# Fitting a nanobody to a charged and greasy surface

This site on a plasmid stabilization system protein from Asticcacaulis poses a problem of mixed chemistry. Its helices and strands put hydrophobic side chains close to arginines and aspartates, so a binder must cover greasy surface without stranding charges away from water.

Target sequence: MAEYLFEFTPVARREVIEASRWYASKNPRLGRRFNQQVTDVLADICRSPFRNAEVQSGLRRARLADFPYHLYYRLEDRTLYVAAVLHTRRNPSAWKKRE

Starting nanobody: QVQLVETGGGLVQPGGSLRLSCTASGFTFSDHSMRWVRQAPGKGLEWLSGIYASSGYATYADSVKGRFTISRDNAKNTLYLQMNSLQPDDTAVYFCAAHSLDFDIEADTISSRDYWGQGTQVTVSS

Every structure and binding effect here is computed rather than measured. Residues are numbered sequentially along each chain, not by an antibody scheme. Each step applies swaps to the template, the best design so far.

## 1. What do F103N+I110V do together?

In the binder's CDR3 loop, Phe103 rests on target Val16, Ile17, Ser20 and Asn35, and Ile110 on target Phe8, Arg13 and Ile17.

Result: Predicted affinity is lower, and the template stays. No reliable pose emerges. Lost hydrophobic surface is a plausible cause, but neither swap can be blamed alone.

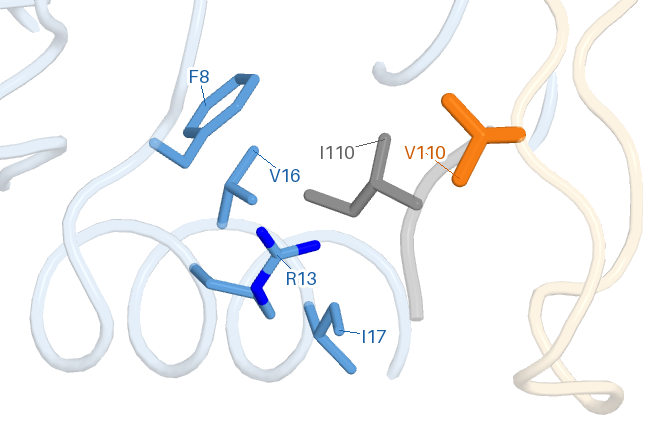
I110V overlaid on the template's pose, with the old side chain gray, the new one orange, and target Phe8, Arg13, Val16 and Ile17 blue. Dashes in these pictures mark polar contacts in a single prediction; the text counts only contacts that most of the models share.

## 2. How does D108I fare?

Asp108 in CDR3 only grazes target Arg13, Arg14 and Ile17.

Result: The swap is predicted to impair binding and is dropped. The nanobody's placement becomes uncertain. An acid may suit the nearby arginines better than a hydrocarbon does.

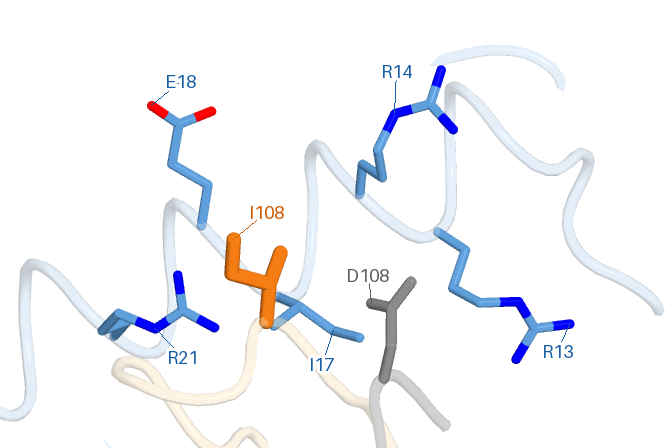
D108I overlaid near target Arg13, Arg14, Ile17 and Arg21.

## 3. Does Y57R matter?

Tyr57, in the binder's CDR2, makes no lasting contact with the target.

Result: The modelled interface improves, and Y57R enters the template. Arg57 has no stable partner either, and two contacts elsewhere disappear, so contacts do not explain the gain. Longer-range attraction to target Asp44 is one possibility.

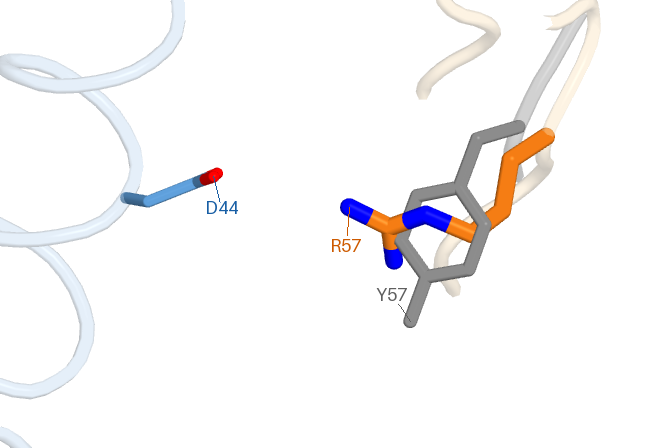
Y57R with target Asp44.

## 4. What comes of S54R?

Ser54 in CDR2 hydrogen-bonds to target Gln37.

Result: Predicted affinity is about the same, so serine stays. Arg54 lies against target Arg33, but brings its positive charge close to that residue and Arg29. Packing and repulsion may cancel.

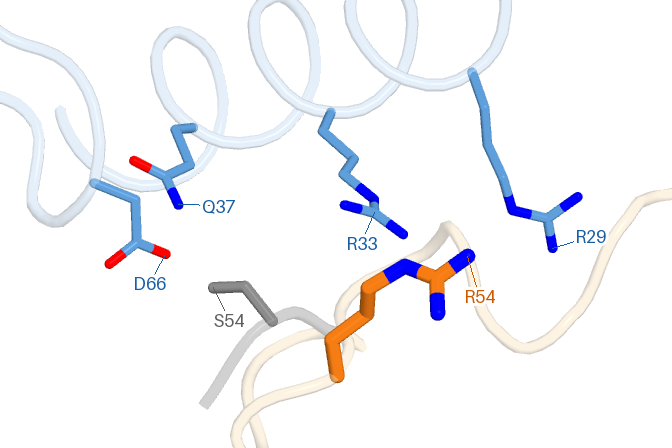
S54R with target Arg29, Arg33, Gln37 and Asp66.

## 5. What does F103L change?

The template's Phe103 now touches target Val16, Ile17, Asn35 and Val38.

Result: The modelled interface deteriorates sharply, and the swap is discarded. No dependable pose is found, which suggests that being hydrophobic is not enough here.

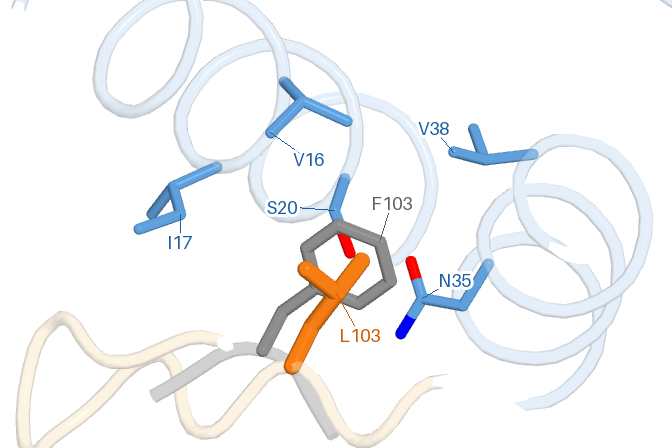
F103L with target Val16, Ile17, Asn35 and Val38.

## 6. How does D108W play out?

In this template, Asp108 forms salt bridges with target Arg13 and Arg14, plus a backbone hydrogen bond to Arg13.

Result: Predicted affinity is lower, so aspartate remains. Trp108 covers target Phe8, Arg13, Val16 and Ile17, but the pose shifts and binder Asp31 loses its salt bridge to target Arg32. As with isoleucine, hydrophobic surface seems a poor trade for the charge.

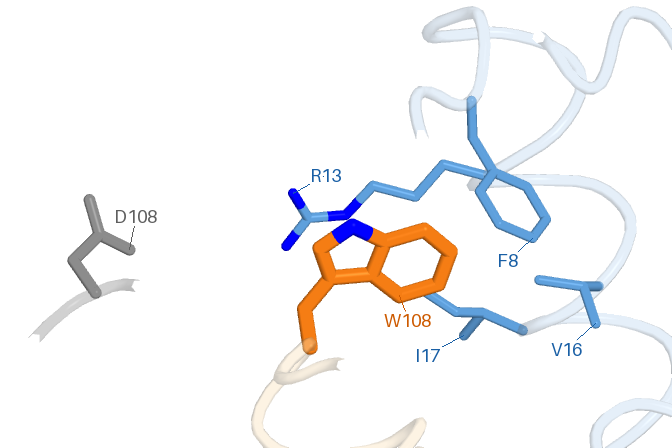
D108W with target Phe8, Arg13, Val16 and Ile17.

## 7. What is the effect of S33V?

Ser33, in the binder's CDR1, hydrogen-bonds to target Asp40.

Result: The swap is predicted to boost binding greatly and joins the template. Val33 nestles against target Thr39 and Ala43, while binder Ala53 gains a backbone hydrogen bond to Asp40. Binder Asp31 and Ser54 also pick up target Gln36. Valine probably fills a small nonpolar space while CDR2 satisfies the acid.

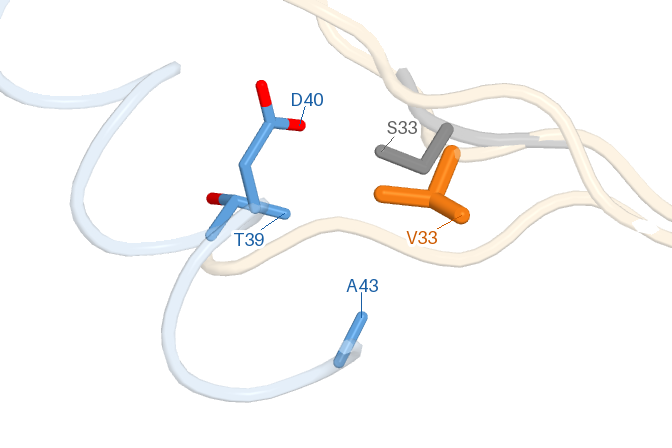
S33V with target Thr39, Asp40 and Ala43.

## 8. What happens with S112M?

Ser112 in CDR3 brushes target Phe6.

Result: Predicted affinity is far lower, and serine is kept. Met112 does lean on Phe6, while binder Trp47 loses target Met1. These modest changes do not explain so large a drop.

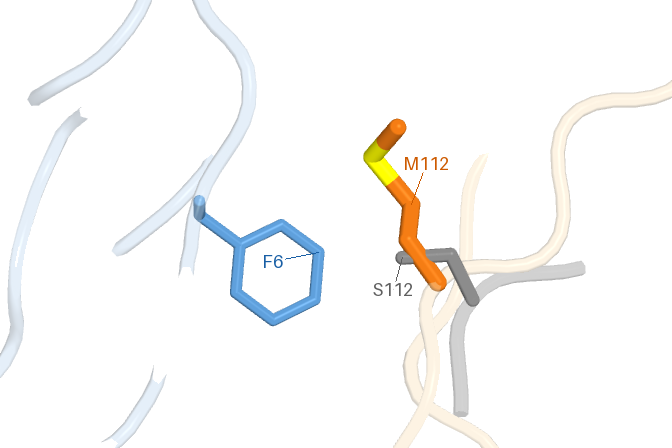
S112M with target Phe6.

## 9. How does V33Y compare?

The template's Val33 sits against target Thr39 and Ala43.

Result: The modelled interface deteriorates, so valine stays. Tyr33 keeps only Ala43, and binder Ser55 loses a backbone hydrogen bond to target Asp40. Despite some gains in CDR3, the ring may be too bulky to let CDR2 sit closely.

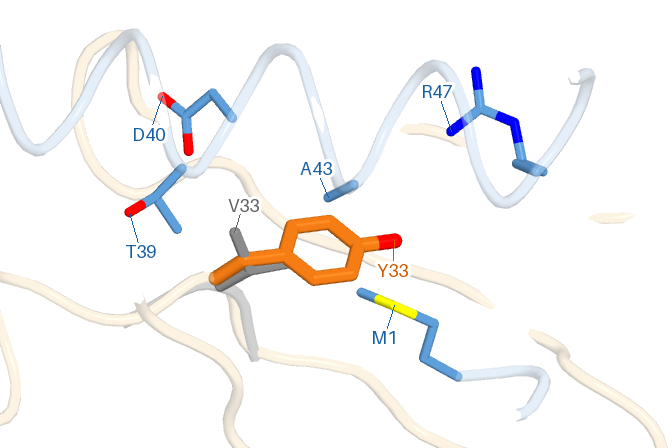
V33Y with target Thr39, Asp40, Ala43 and Arg47.

## 10. Where does V33H+T109F lead?

Binder Val33 contacts target Thr39 and Ala43, while Thr109 in CDR3 skims target Arg13 and Ile17.

Result: The pair is predicted to diminish binding severely and is set aside. The complex has no trustworthy pose. Either new ring could be crowding the fit, and their effects cannot be separated.

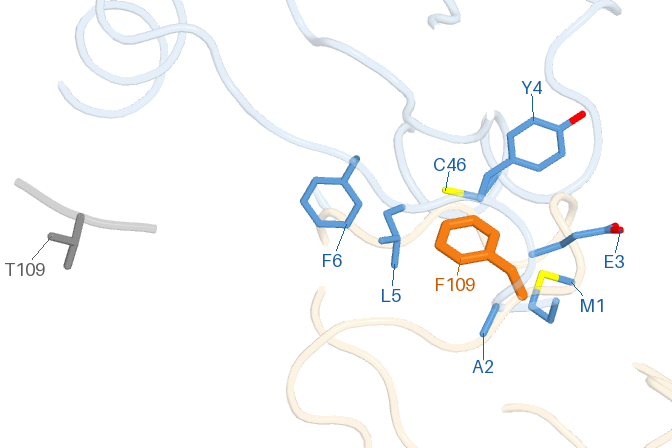
T109F overlaid on the template's pose, with target residues including Met1, Tyr4, Phe6 and Cys46.

## 11. What does S54D do?

Binder Ser54 now touches target Gln36, hydrogen-bonds to Gln37 and makes a backbone hydrogen bond to Asp40.

Result: Predicted affinity is lower, leaving the template as it is. Asp54 keeps those contacts and adds a salt bridge to target Arg33, but sits near target Asp40 and Asp66. Repulsion probably outweighs the new pairing. Binder Leu101 also loses its backbone hydrogen bond to target Thr39.

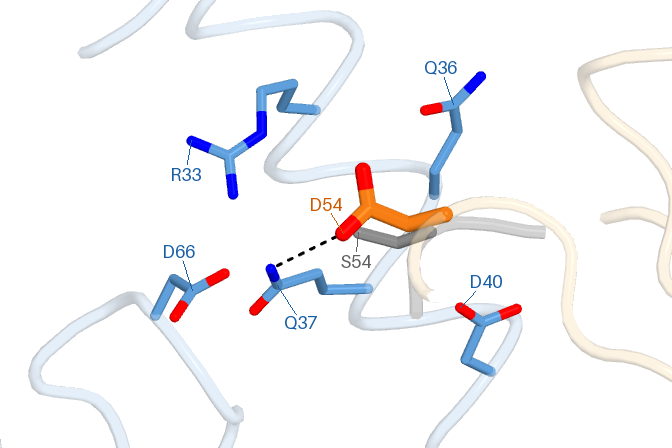
S54D with target Arg33, Gln37, Asp40 and Asp66.

## 12. How does F103I fare?

Binder Phe103 currently lies against target Val16, Asn35 and Val38.

Result: Predicted affinity is higher, and the template takes Ile103. It keeps the same partners, while binder Leu101, Ile105 and Ser112 gain contacts with target Phe8, Ser20 and Phe6, respectively. Given the leucine outcome, smaller size alone is an unlikely reason. Isoleucine's branch next to the backbone may help seat the loop.

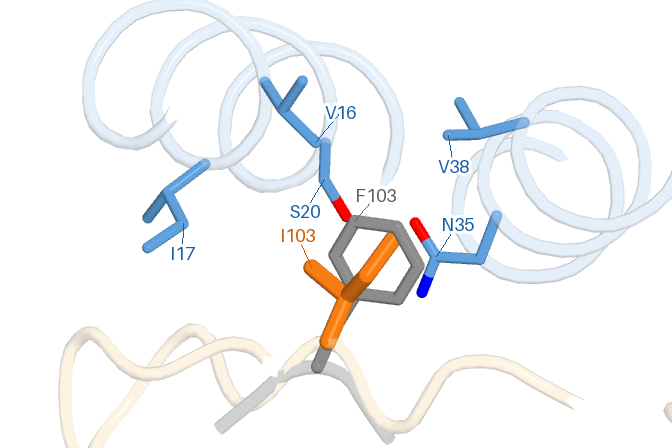
F103I with target Val16, Ser20, Asn35 and Val38.

## 13. What follows from I110F?

Binder Ile110 covers target Phe8, Arg13, Val16 and Ile17.

Result: The modelled interface deteriorates badly, and isoleucine is retained. Phe110 reaches the same residues, but binder Leu101 and Ser112 lose target Phe6, and Leu101 also loses its backbone hydrogen bond to target Thr39. The larger ring may lever its neighbours away.

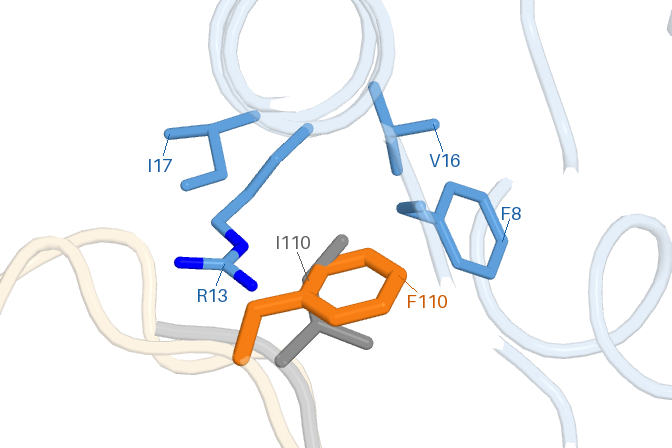
I110F with target Phe8, Arg13, Val16 and Ile17.

## 14. Does I103L make a difference?

Binder Ile103 touches target Val16, Asn35 and Val38. Leucine is its isomer, branched one carbon farther out.

Result: Predicted affinity is far lower, so Ile103 stays. Leucine again yields no convincing pose, strengthening the inference that this position is sensitive to shape.

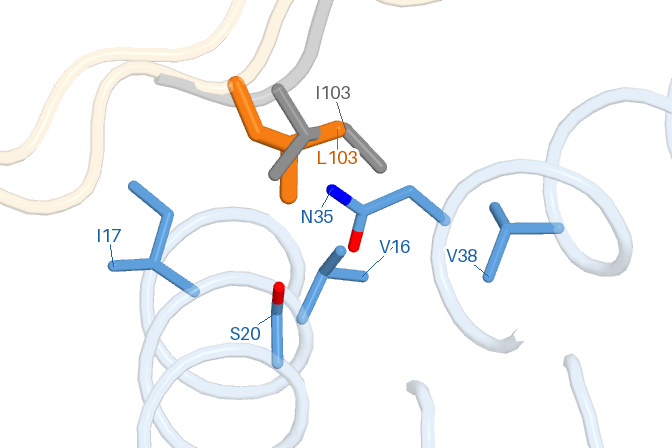
I103L with target Val16, Ile17, Asn35 and Val38.

## 15. What do S30N+Y52R do together?

Ser30 in CDR1 makes a backbone hydrogen bond to target Gln36. Tyr52 in CDR2 rests on target Asp40 and Asp44, hydrogen-bonding to the latter.

Result: The pair is predicted to impair binding and is not kept. Asn30 preserves the backbone bond, and Arg52 forms a salt bridge with Asp44. However, binder Ser54 trades target Gln37 for a further bond to Asp40, and binder Ser55 loses its backbone bond to that acid. This rearrangement may be the cost, though neither swap is tested alone.

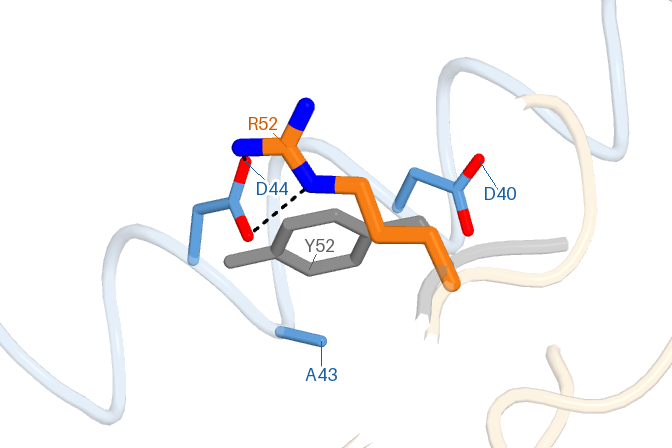
Y52R with target Asp40, Ala43 and Asp44.

## 16. Where does Y52N+H99F lead?

Binder Tyr52 engages target Asp40 and Asp44, while His99 in CDR3 scarcely reaches target Phe6 and Thr39.

Result: The modelled interface improves, and both swaps are carried forward. Asn52 still touches Asp40 and hydrogen-bonds to Asp44. Phe99 spreads across target Tyr4, Phe6, Thr39 and Ala43, and binder Arg35 gains contact with Tyr4. Fuller packing with the hydrogen bond intact is a likely reason, but the credit belongs to the pair.

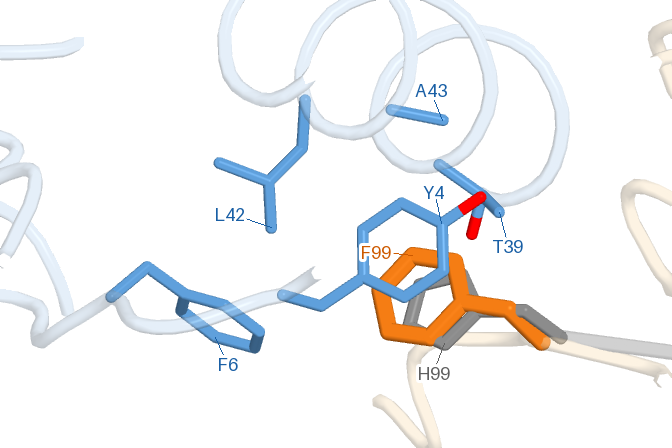
H99F with target Tyr4, Phe6, Thr39 and Ala43.

## 17. What does D31W change?

Asp31 in CDR1 forms a salt bridge with target Arg32 and a hydrogen bond with Gln36.

Result: Predicted binding is essentially unchanged, and aspartate stays. Trp31 gives up both polar links and lies against Arg32, while binder Ile103 gains target Ile17. The added packing may roughly repay the loss.

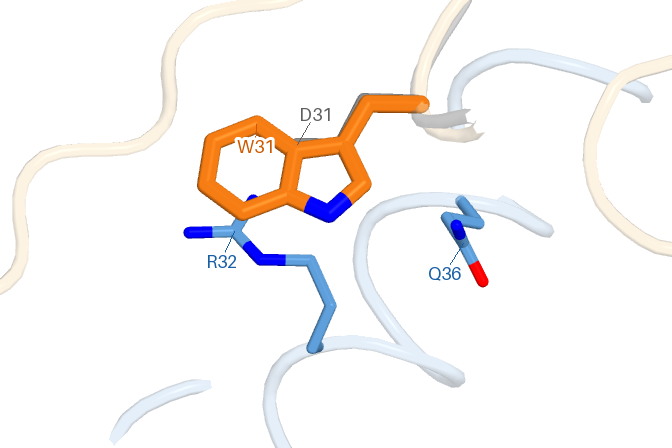
D31W with target Arg32 and Gln36.

## What this target wants

The best design carries S33V+Y52N+Y57R+H99F+F103I. Its predicted binding is far better than the starting nanobody's, and its interface is modelled with confidence.

Final sequence: QVQLVETGGGLVQPGGSLRLSCTASGFTFSDHVMRWVRQAPGKGLEWLSGINASSGRATYADSVKGRFTISRDNAKNTLYLQMNSLQPDDTAVYFCAAFSLDIDIEADTISSRDYWGQGTQVTVSS

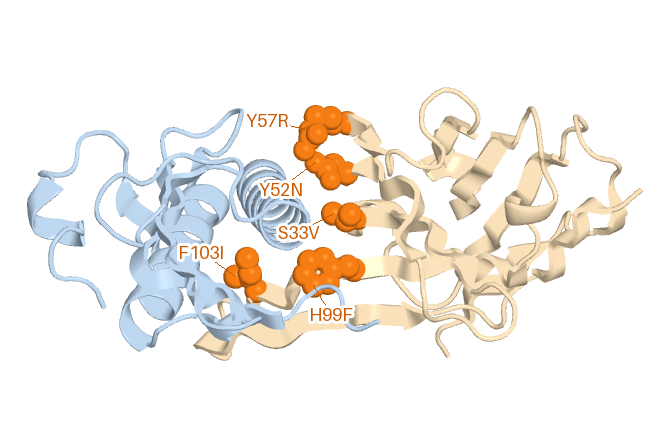
The final complex, with the target pale blue, the binder pale orange and side chains that differ from the start as orange spheres.

The predictions favor a closely fitted hydrophobic CDR3. Binder Phe99 and Leu101 cover the patch around target Phe6 and Thr39, while isoleucines at 103, 105 and 110 line the target helix from Arg13 to Arg21. In CDR1, position 33 does best with a compact valine against target Thr39 and Ala43.

Around that core, the models favor polar partners. Binder Asn52, Ser54 and the CDR2 backbone engage target Gln37, Asp40 and Asp44. In the final model, binder Arg57 pairs with target Asp44, Asp108 with target Arg21, and Asp31 with target Arg32, although tryptophan serves about as well at 31.

The predictions argue against leucine at 103, extra bulk at 33, 110 or 112, hydrophobic replacements for Asp108, and an acid at 54. They favor side chains that fit their own patch while leaving their neighbours' contacts intact.